# Mutations in a minibinder against chorismate mutase AroH

The target is chorismate mutase AroH, an enzyme that converts chorismate to prephenate. Its site is a helical surface flanked by loops, where hydrophobic side chains lie among charged and polar ones.

Target sequence: MVRGIRGAITVEEDTPEAIHQATRELLLKMLEANGIQSYEELAAVIFTVTEDLTSAFPAEAARQIGMHRVPLLSAREVPVPGSLPRVIRVLALWNTDTPQDRVRHVYLREAVRLRPDLESAQ

Starting binder, 85 residues: GPLEDFLANILVFVFEVVKKFFGDSAAEVKVKFASVDIEEDESSGSFFANIIFSAKNVKSGETKRFRANLIVDKDGKKSSFAEEI

Co-folded model of the target and the binder:
Amino acid sequence: MVRGIRGAITVEEDTPEAIHQATRELLLKMLEANGIQSYEELAAVIFTVTEDLTSAFPAEAARQIGMHRVPLLSAREVPVPGSLPRVIRVLALWNTDTPQDRVRHVYLREAVRLRPDLESAQ
Amino acid sequence: GPLEDFLANILVFVFEVVKKFFGDSAAEVKVKFASVDIEEDESSGSFFANIIFSAKNVKSGETKRFRANLIVDKDGKKSSFAEEI
Repeated sequence: MVRGIRGAITVEEDTPEAIHQATRELLLKMLEANGIQSYEELAAVIFTVTEDLTSAFPAEAARQIGMHRVPLLSAREVPVPGSLPRVIRVLALWNTDTPQDRVRHVYLREAVRLRPDLESAQ
Repeated sequence: GPLEDFLANILVFVFEVVKKFFGDSAAEVKVKFASVDIEEDESSGSFFANIIFSAKNVKSGETKRFRANLIVDKDGKKSSFAEEI
């Protein structure tokens, strides 16, 4: 089966170093939270960045941690006015028998505001 | 300092990987580093390493190769991953 793992993190500034470090941190936490033991379990990883992050591809961070065989895509996030600035979002496609309700999604730094349970009307 | 603390964290982490993959025979394992790439992000005060190493049980001859990644943030919080390659 394939499951989607969601991740998000904010970046302190628009520099390659800050973008790469935030992306590496997010990716490692997503792997750890789901007990992933090898990059071969990932079918693909998709990144989005908000319009205020322009200095680097977050996908390069995946290469820096050794995801050389995993297909990667970086894209621009939808620019909704008033949305949280300097956000990197990740959707990882995971080959797993893990049930949908057991997948652990990861929200770091100020991106904790994007968690669905914090955005519920209640 | 912070770099020396991070280097010590690398060694502790490599031992944890060896223990995980070799179990009780970890005491008979010798480690050889193939590469250690270290980066400091001054804006966050964090360190990152991508480590390639081999581990050999000197009694059995069993050898495994690993990729290991470690981040330690300014507060000492760790993020890590290791896989046999």

The binder lays a four-stranded sheet across target R24, L28, Y39 and I65. All structures and changes in binding described here are computed, not measured. Each variant mutates the working design, meaning the best binder so far.

## Variant 1: I71D

Binder I71, on strand 3, rests against target R24, E25 and L28. The predicted interface with I71D is far worse than that of the working design, so isoleucine stays. No reliable pose emerges. Aspartate probably removes nonpolar cover from target L28 while bringing a like charge toward E25.

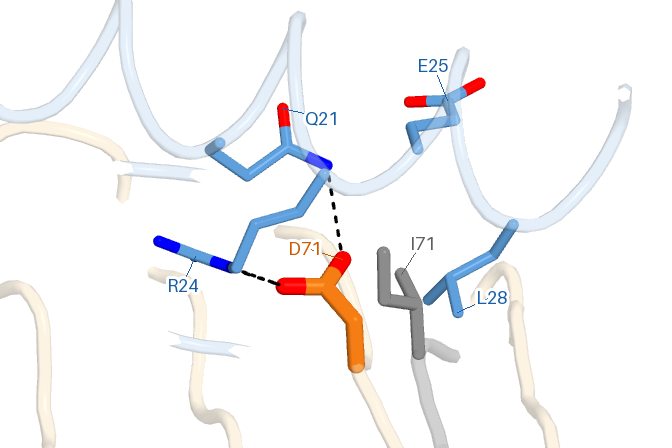
I71D near target Q21, R24, E25 and L28, with the old side chain gray, the new one orange and target residues blue. Here and below, any dashes link polar atoms that lie close in one sampled model; some don't hold up in repeat predictions, and the text doesn't count them.

## Variant 2: A26S and K59E

Both positions lie in binder loops without a steady target contact. In predicted binding, the pair is a step backward and is discarded. The binder cannot be placed with confidence, which the original contacts do not explain.

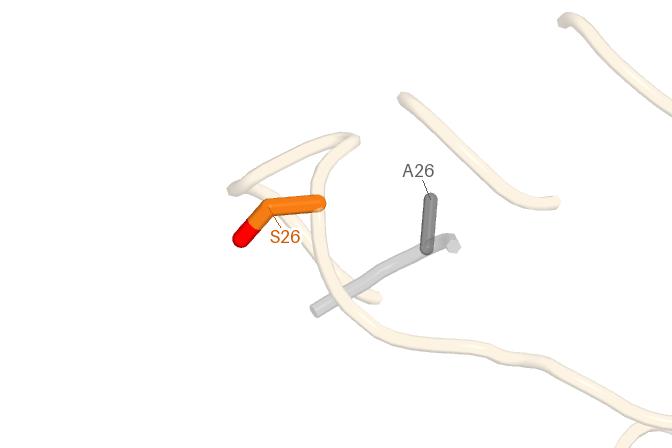
A26S laid onto the earlier pose, with no target residue close enough to draw.

## Variant 3: F48I and E83V

Binder F48, on strand 2, lies against target R24 and I65. Binder E83, on strand 4, touches target S38 and Y39, hydrogen-bonding to the former and to the latter's backbone. Against the working design, this variant is computed to be far worse and is dropped. Its pose is uncertain. Losing the aromatic ring, the polar side chain or both could be responsible.

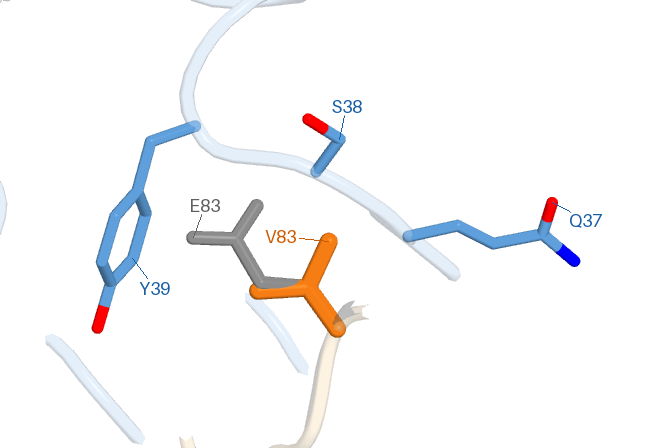
E83V laid onto the earlier pose, beside target Q37, S38 and Y39.

## Variant 4: A8D and E40R

Binder A8, in helix 1, and E40, on strand 1, have no lasting contact with the target. The modelled interface is better than that of the working design, and both mutations carry forward. Neither new residue engages the target steadily, so contacts leave the gain unexplained.

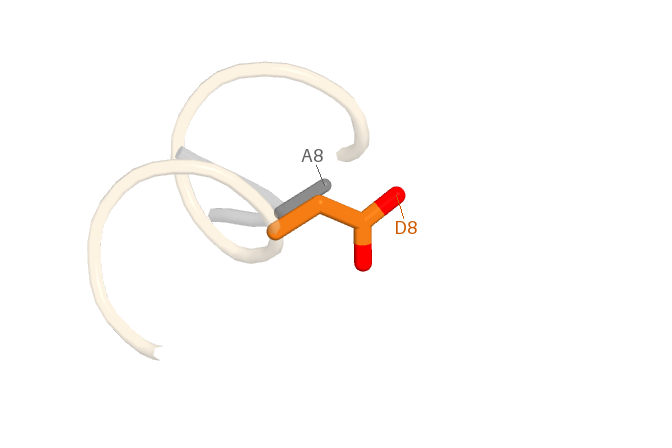
A8D, with no target residue near enough to show.

## Variant 5: K78N

Binder K78, on strand 4, only grazes target K29 and E32. For predicted binding, K78N is a large step backward, and lysine is retained. No dependable pose is found. The positive charge may complement target E32 more than such light contact suggests, or asparagine may suit the strand poorly.

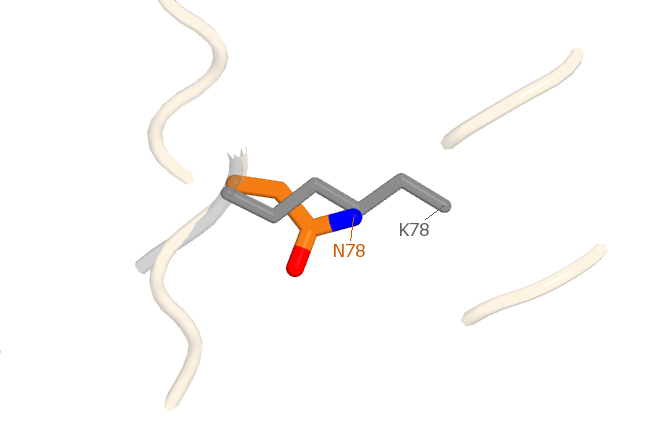
K78N laid onto the earlier pose, with no target residue in drawing range.

## Variant 6: S79W and E83I

On strand 4, binder S79 meets target L28 and K29, while binder E83 hydrogen-bonds to target S38 and the Y39 backbone. The prediction places this variant far below the working design, which stands. The complex has no trustworthy geometry. Tryptophan may be too bulky, and an isoleucine side chain cannot hydrogen-bond, but the effects are not separated.

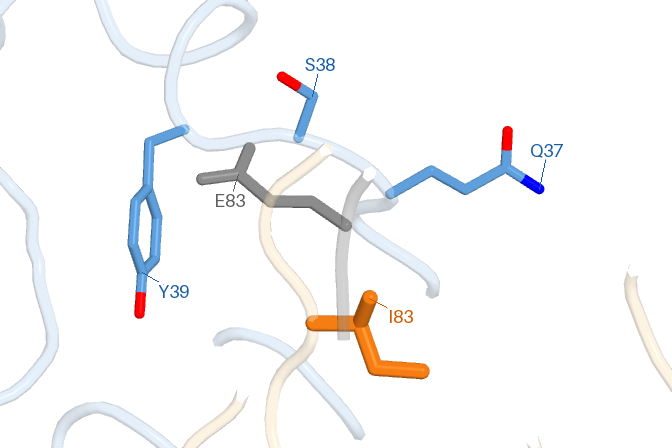
E83I laid onto the earlier pose, near target Q37, S38 and Y39.

## Variant 7: E39T and F81L

Binder E39, on strand 1, forms a salt bridge with target R24. Binder F81, on strand 4, nestles among target L31, Q37, S38 and Y39. The interface is expected to be worse than the working design's, and neither mutation is kept. With the pose unresolved, the lost charge pair and the smaller hydrophobic side chain are both plausible causes.

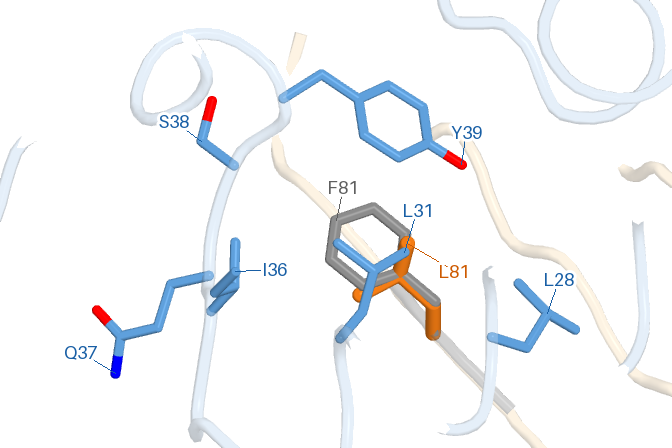
F81L laid onto the earlier pose, among target L28, L31, I36, Q37, S38 and Y39.

## Variant 8: K77N and E83Q

Binder K77, on strand 4, has no steady target partner, whereas E83 holds its hydrogen bonds to target S38 and the Y39 backbone. In predicted binding, the pair is a large improvement, and this becomes the working design.

Binder N77 still lacks a steady contact. Q83 leans on target Y39 without the former hydrogen bonds, and binder N69 also loses its hydrogen bond to that tyrosine. Elsewhere, binder loop residue S43 now reaches target E12 and E13. Removing a negative charge near target E40 may ease repulsion and let the sheet settle differently, although this variant alone cannot apportion credit.

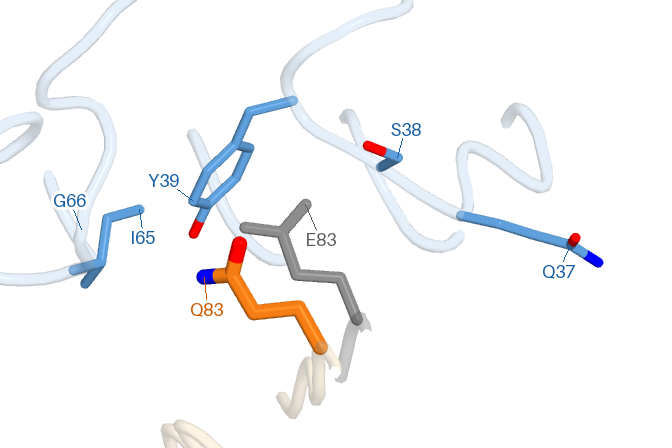
E83Q with target Q37, S38, Y39, I65 and G66.

## Variant 9: D41H, F48L and R67T

Across strands 1 to 3, binder D41 touches target Q21, F48 covers target R24 and I65, and R67 meets target G66. Compared with the working design, the computed result is far worse, and the mutations are set aside. No pose is convincing. Both variants that replace F48 with an aliphatic residue fare badly, suggesting that the ring matters, though neither isolates it.

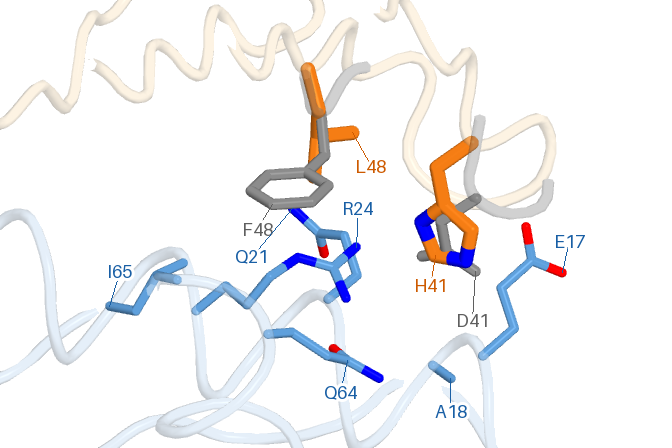
F48L and D41H near target E17, A18, Q21, R24, Q64 and I65.

## Variant 10: Q83E

Binder Q83, which rests on target Y39, reverts to glutamate. The predicted interface is far worse than that of the working design, so glutamine stays.

Binder E83 recovers its hydrogen bonds to target S38 and the Y39 backbone, and binder N69 bonds to that tyrosine again. However, binder S43 leaves target E12, and binder S80 loses a hydrogen bond to target E32. Because N77 remains, this reversal isolates the advantage of glutamine. The charge seems to cost more than the local hydrogen bonds repay. Valine and isoleucine are also neutral, but they lack the polar amide and were tested only alongside other mutations.

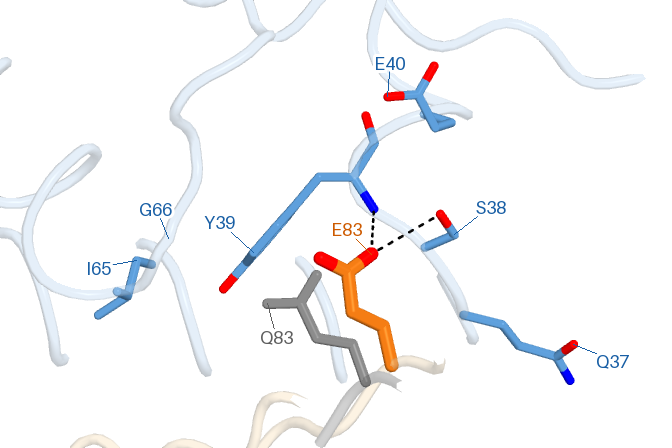
Q83E beside target Q37, S38, Y39 and E40.

## Variant 11: S43R and N69M

Binder S43 contacts target E12 and E13 from its loop, and N69, on strand 3, lies over target L28 and I65. Modelled binding takes a large step backward, leaving the working design unchanged. No reliable placement results. Although arginine seems to match the acidic loop and methionine the hydrophobic patch, either may be too long for the space.

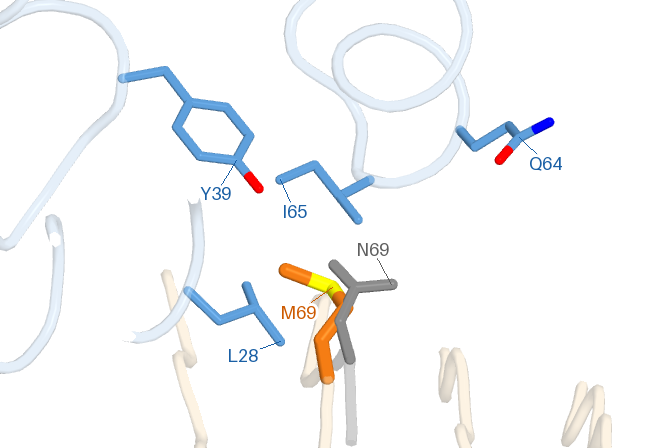
N69M near target L28, Y39, Q64 and I65.

## Variant 12: S46N and K78R

Binder S46, on strand 2, touches target Q21, and binder K78 makes a backbone hydrogen bond with target K29. Relative to the working design, the pair is predicted to be worse and is not adopted. N46 keeps its contact and adds a hydrogen bond to target E25, while R78 preserves the backbone bond. These contacts do not account for the decline.

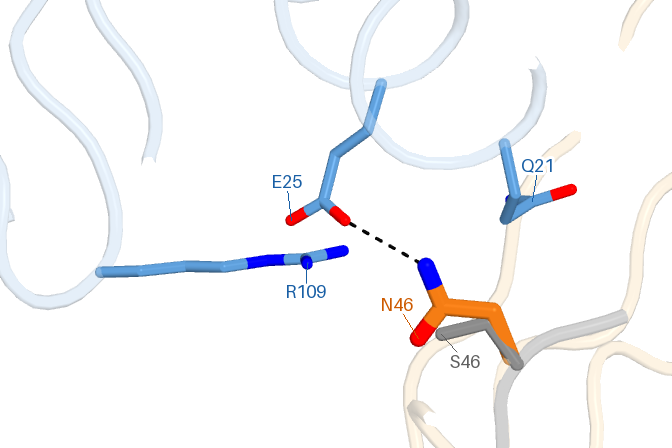
S46N with target Q21, E25 and R109.

## Variant 13: L7R

Binder L7, in helix 1, makes no persistent target contact. The computed interface is better than the working design's, and L7R carries forward. Arginine has no steady partner either, so any benefit is presumably indirect, perhaps through overall charge or the binder's fold.

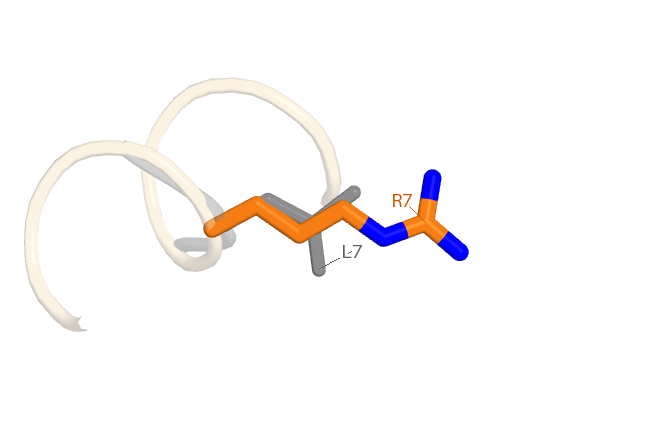
L7R, with no target residue close enough to appear.

## Variant 14: S46T and S79R

Binder S46 now hydrogen-bonds to target Q21, and binder S79 sits against target L28 and K29. For expected binding, the pair is a major setback, and both serines stay. The binder adopts a different pose in which neither new residue holds a target contact. Every variant that enlarges either serine loses ground, hinting at limited room, though always with another mutation present.

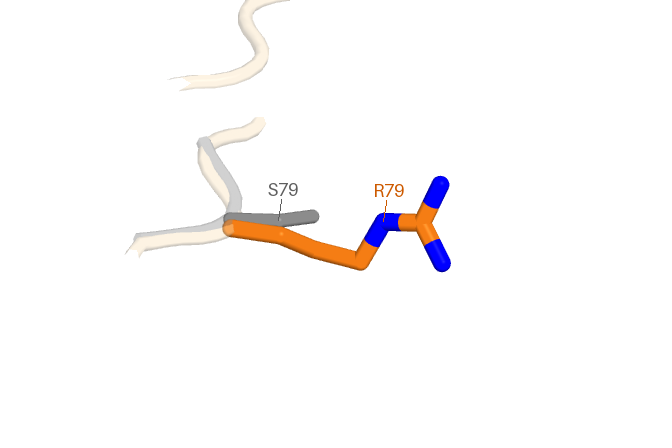
S79R with the old binder laid onto the new pose and no target residue near enough to draw.

## Variant 15: F15K, E42K and I71V

Binder F15, in helix 1, and E42, in a loop, lack steady target contacts, while I71 lies against target R24, E25 and L28. Set against the working design, this variant is predicted to be better, and all three mutations are kept.

Binder V71 retains target E25 and L28 but no longer reaches R24. Neither lysine contacts the target steadily, and binder F47 gains a backbone hydrogen bond to target Q21. Unlike aspartate, valine preserves a nonpolar surface, and its smaller size may let the sheet approach more closely. The added positive charge could also contribute.

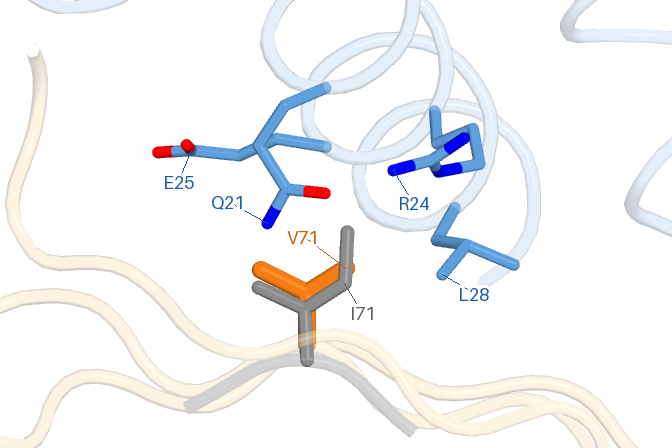
I71V against target Q21, R24, E25 and L28.

## Variant 16: L70S and F81L

Binder L70, on strand 3, just brushes target L28, and binder F81 contacts target L31, Q37, S38 and Y39. The modelled interface is far worse than that of the working design, and both mutations are rejected.

S70 remains marginal to the interface. L81 touches target L28, L31 and Y39 but gives up Q37 and S38. The backbone hydrogen bonds from binder F47 to target Q21 and from binder K78 to target K29 disappear. Leucine probably cannot span the surface that phenylalanine covers, consistent with variant 7, although L70S may also disturb the fold.

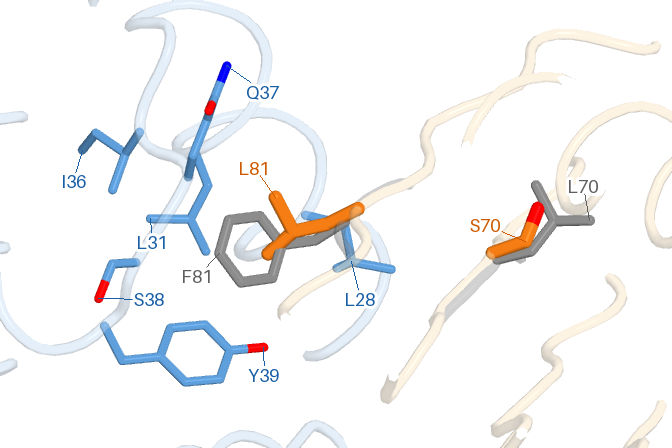
F81L and L70S with target L28, L31, I36, Q37, S38 and Y39.

## The final design and what the target favors

The best design is variant 15, predicted to bind far better than the start. It carries L7R, A8D, F15K, E40R, E42K, I71V, K77N and E83Q. Its confidently modelled interface also includes a hydrogen bond from binder K20 to target Q37, and a possibly repulsive approach of binder D73 to target E25.

Final sequence: GPLEDFRDNILVFVKEVVKKFFGDSAAEVKVKFASVDIERDKSSGSFFANIIFSAKNVKSGETKRFRANLVVDKDGNKSSFAQEI

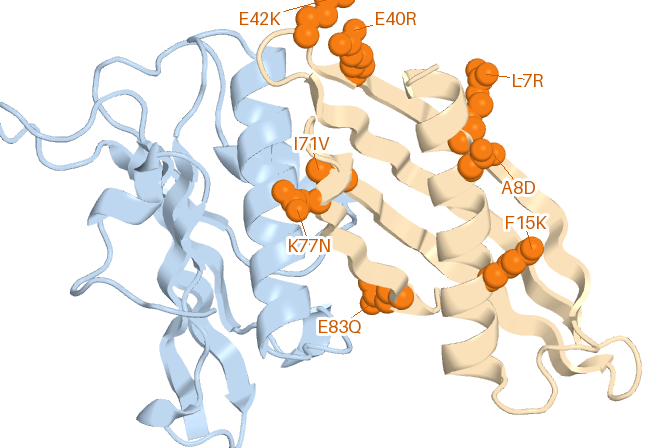
The final complex, with the target pale blue, the binder pale orange and side chains that differ from the start as orange spheres.

The predictions favor a sheet that covers the target's hydrophobic patch around L28, L31, Y39 and I65. Single mutations give the clearest guidance: a nonpolar residue rather than aspartate at binder position 71, glutamine rather than glutamate at 83, and lysine rather than asparagine at 78.

Combined mutations suggest keeping aromatic rings at binder positions 48 and 81, small polar residues at 43, 46, 69 and 79, and binder E39 opposite target R24. Positions without steady contacts can also help or hurt. The predictions discourage acids at binder positions 71 and 83 and extra bulk where the binder already fits closely, and they do not reward added hydrogen bonds for their own sake.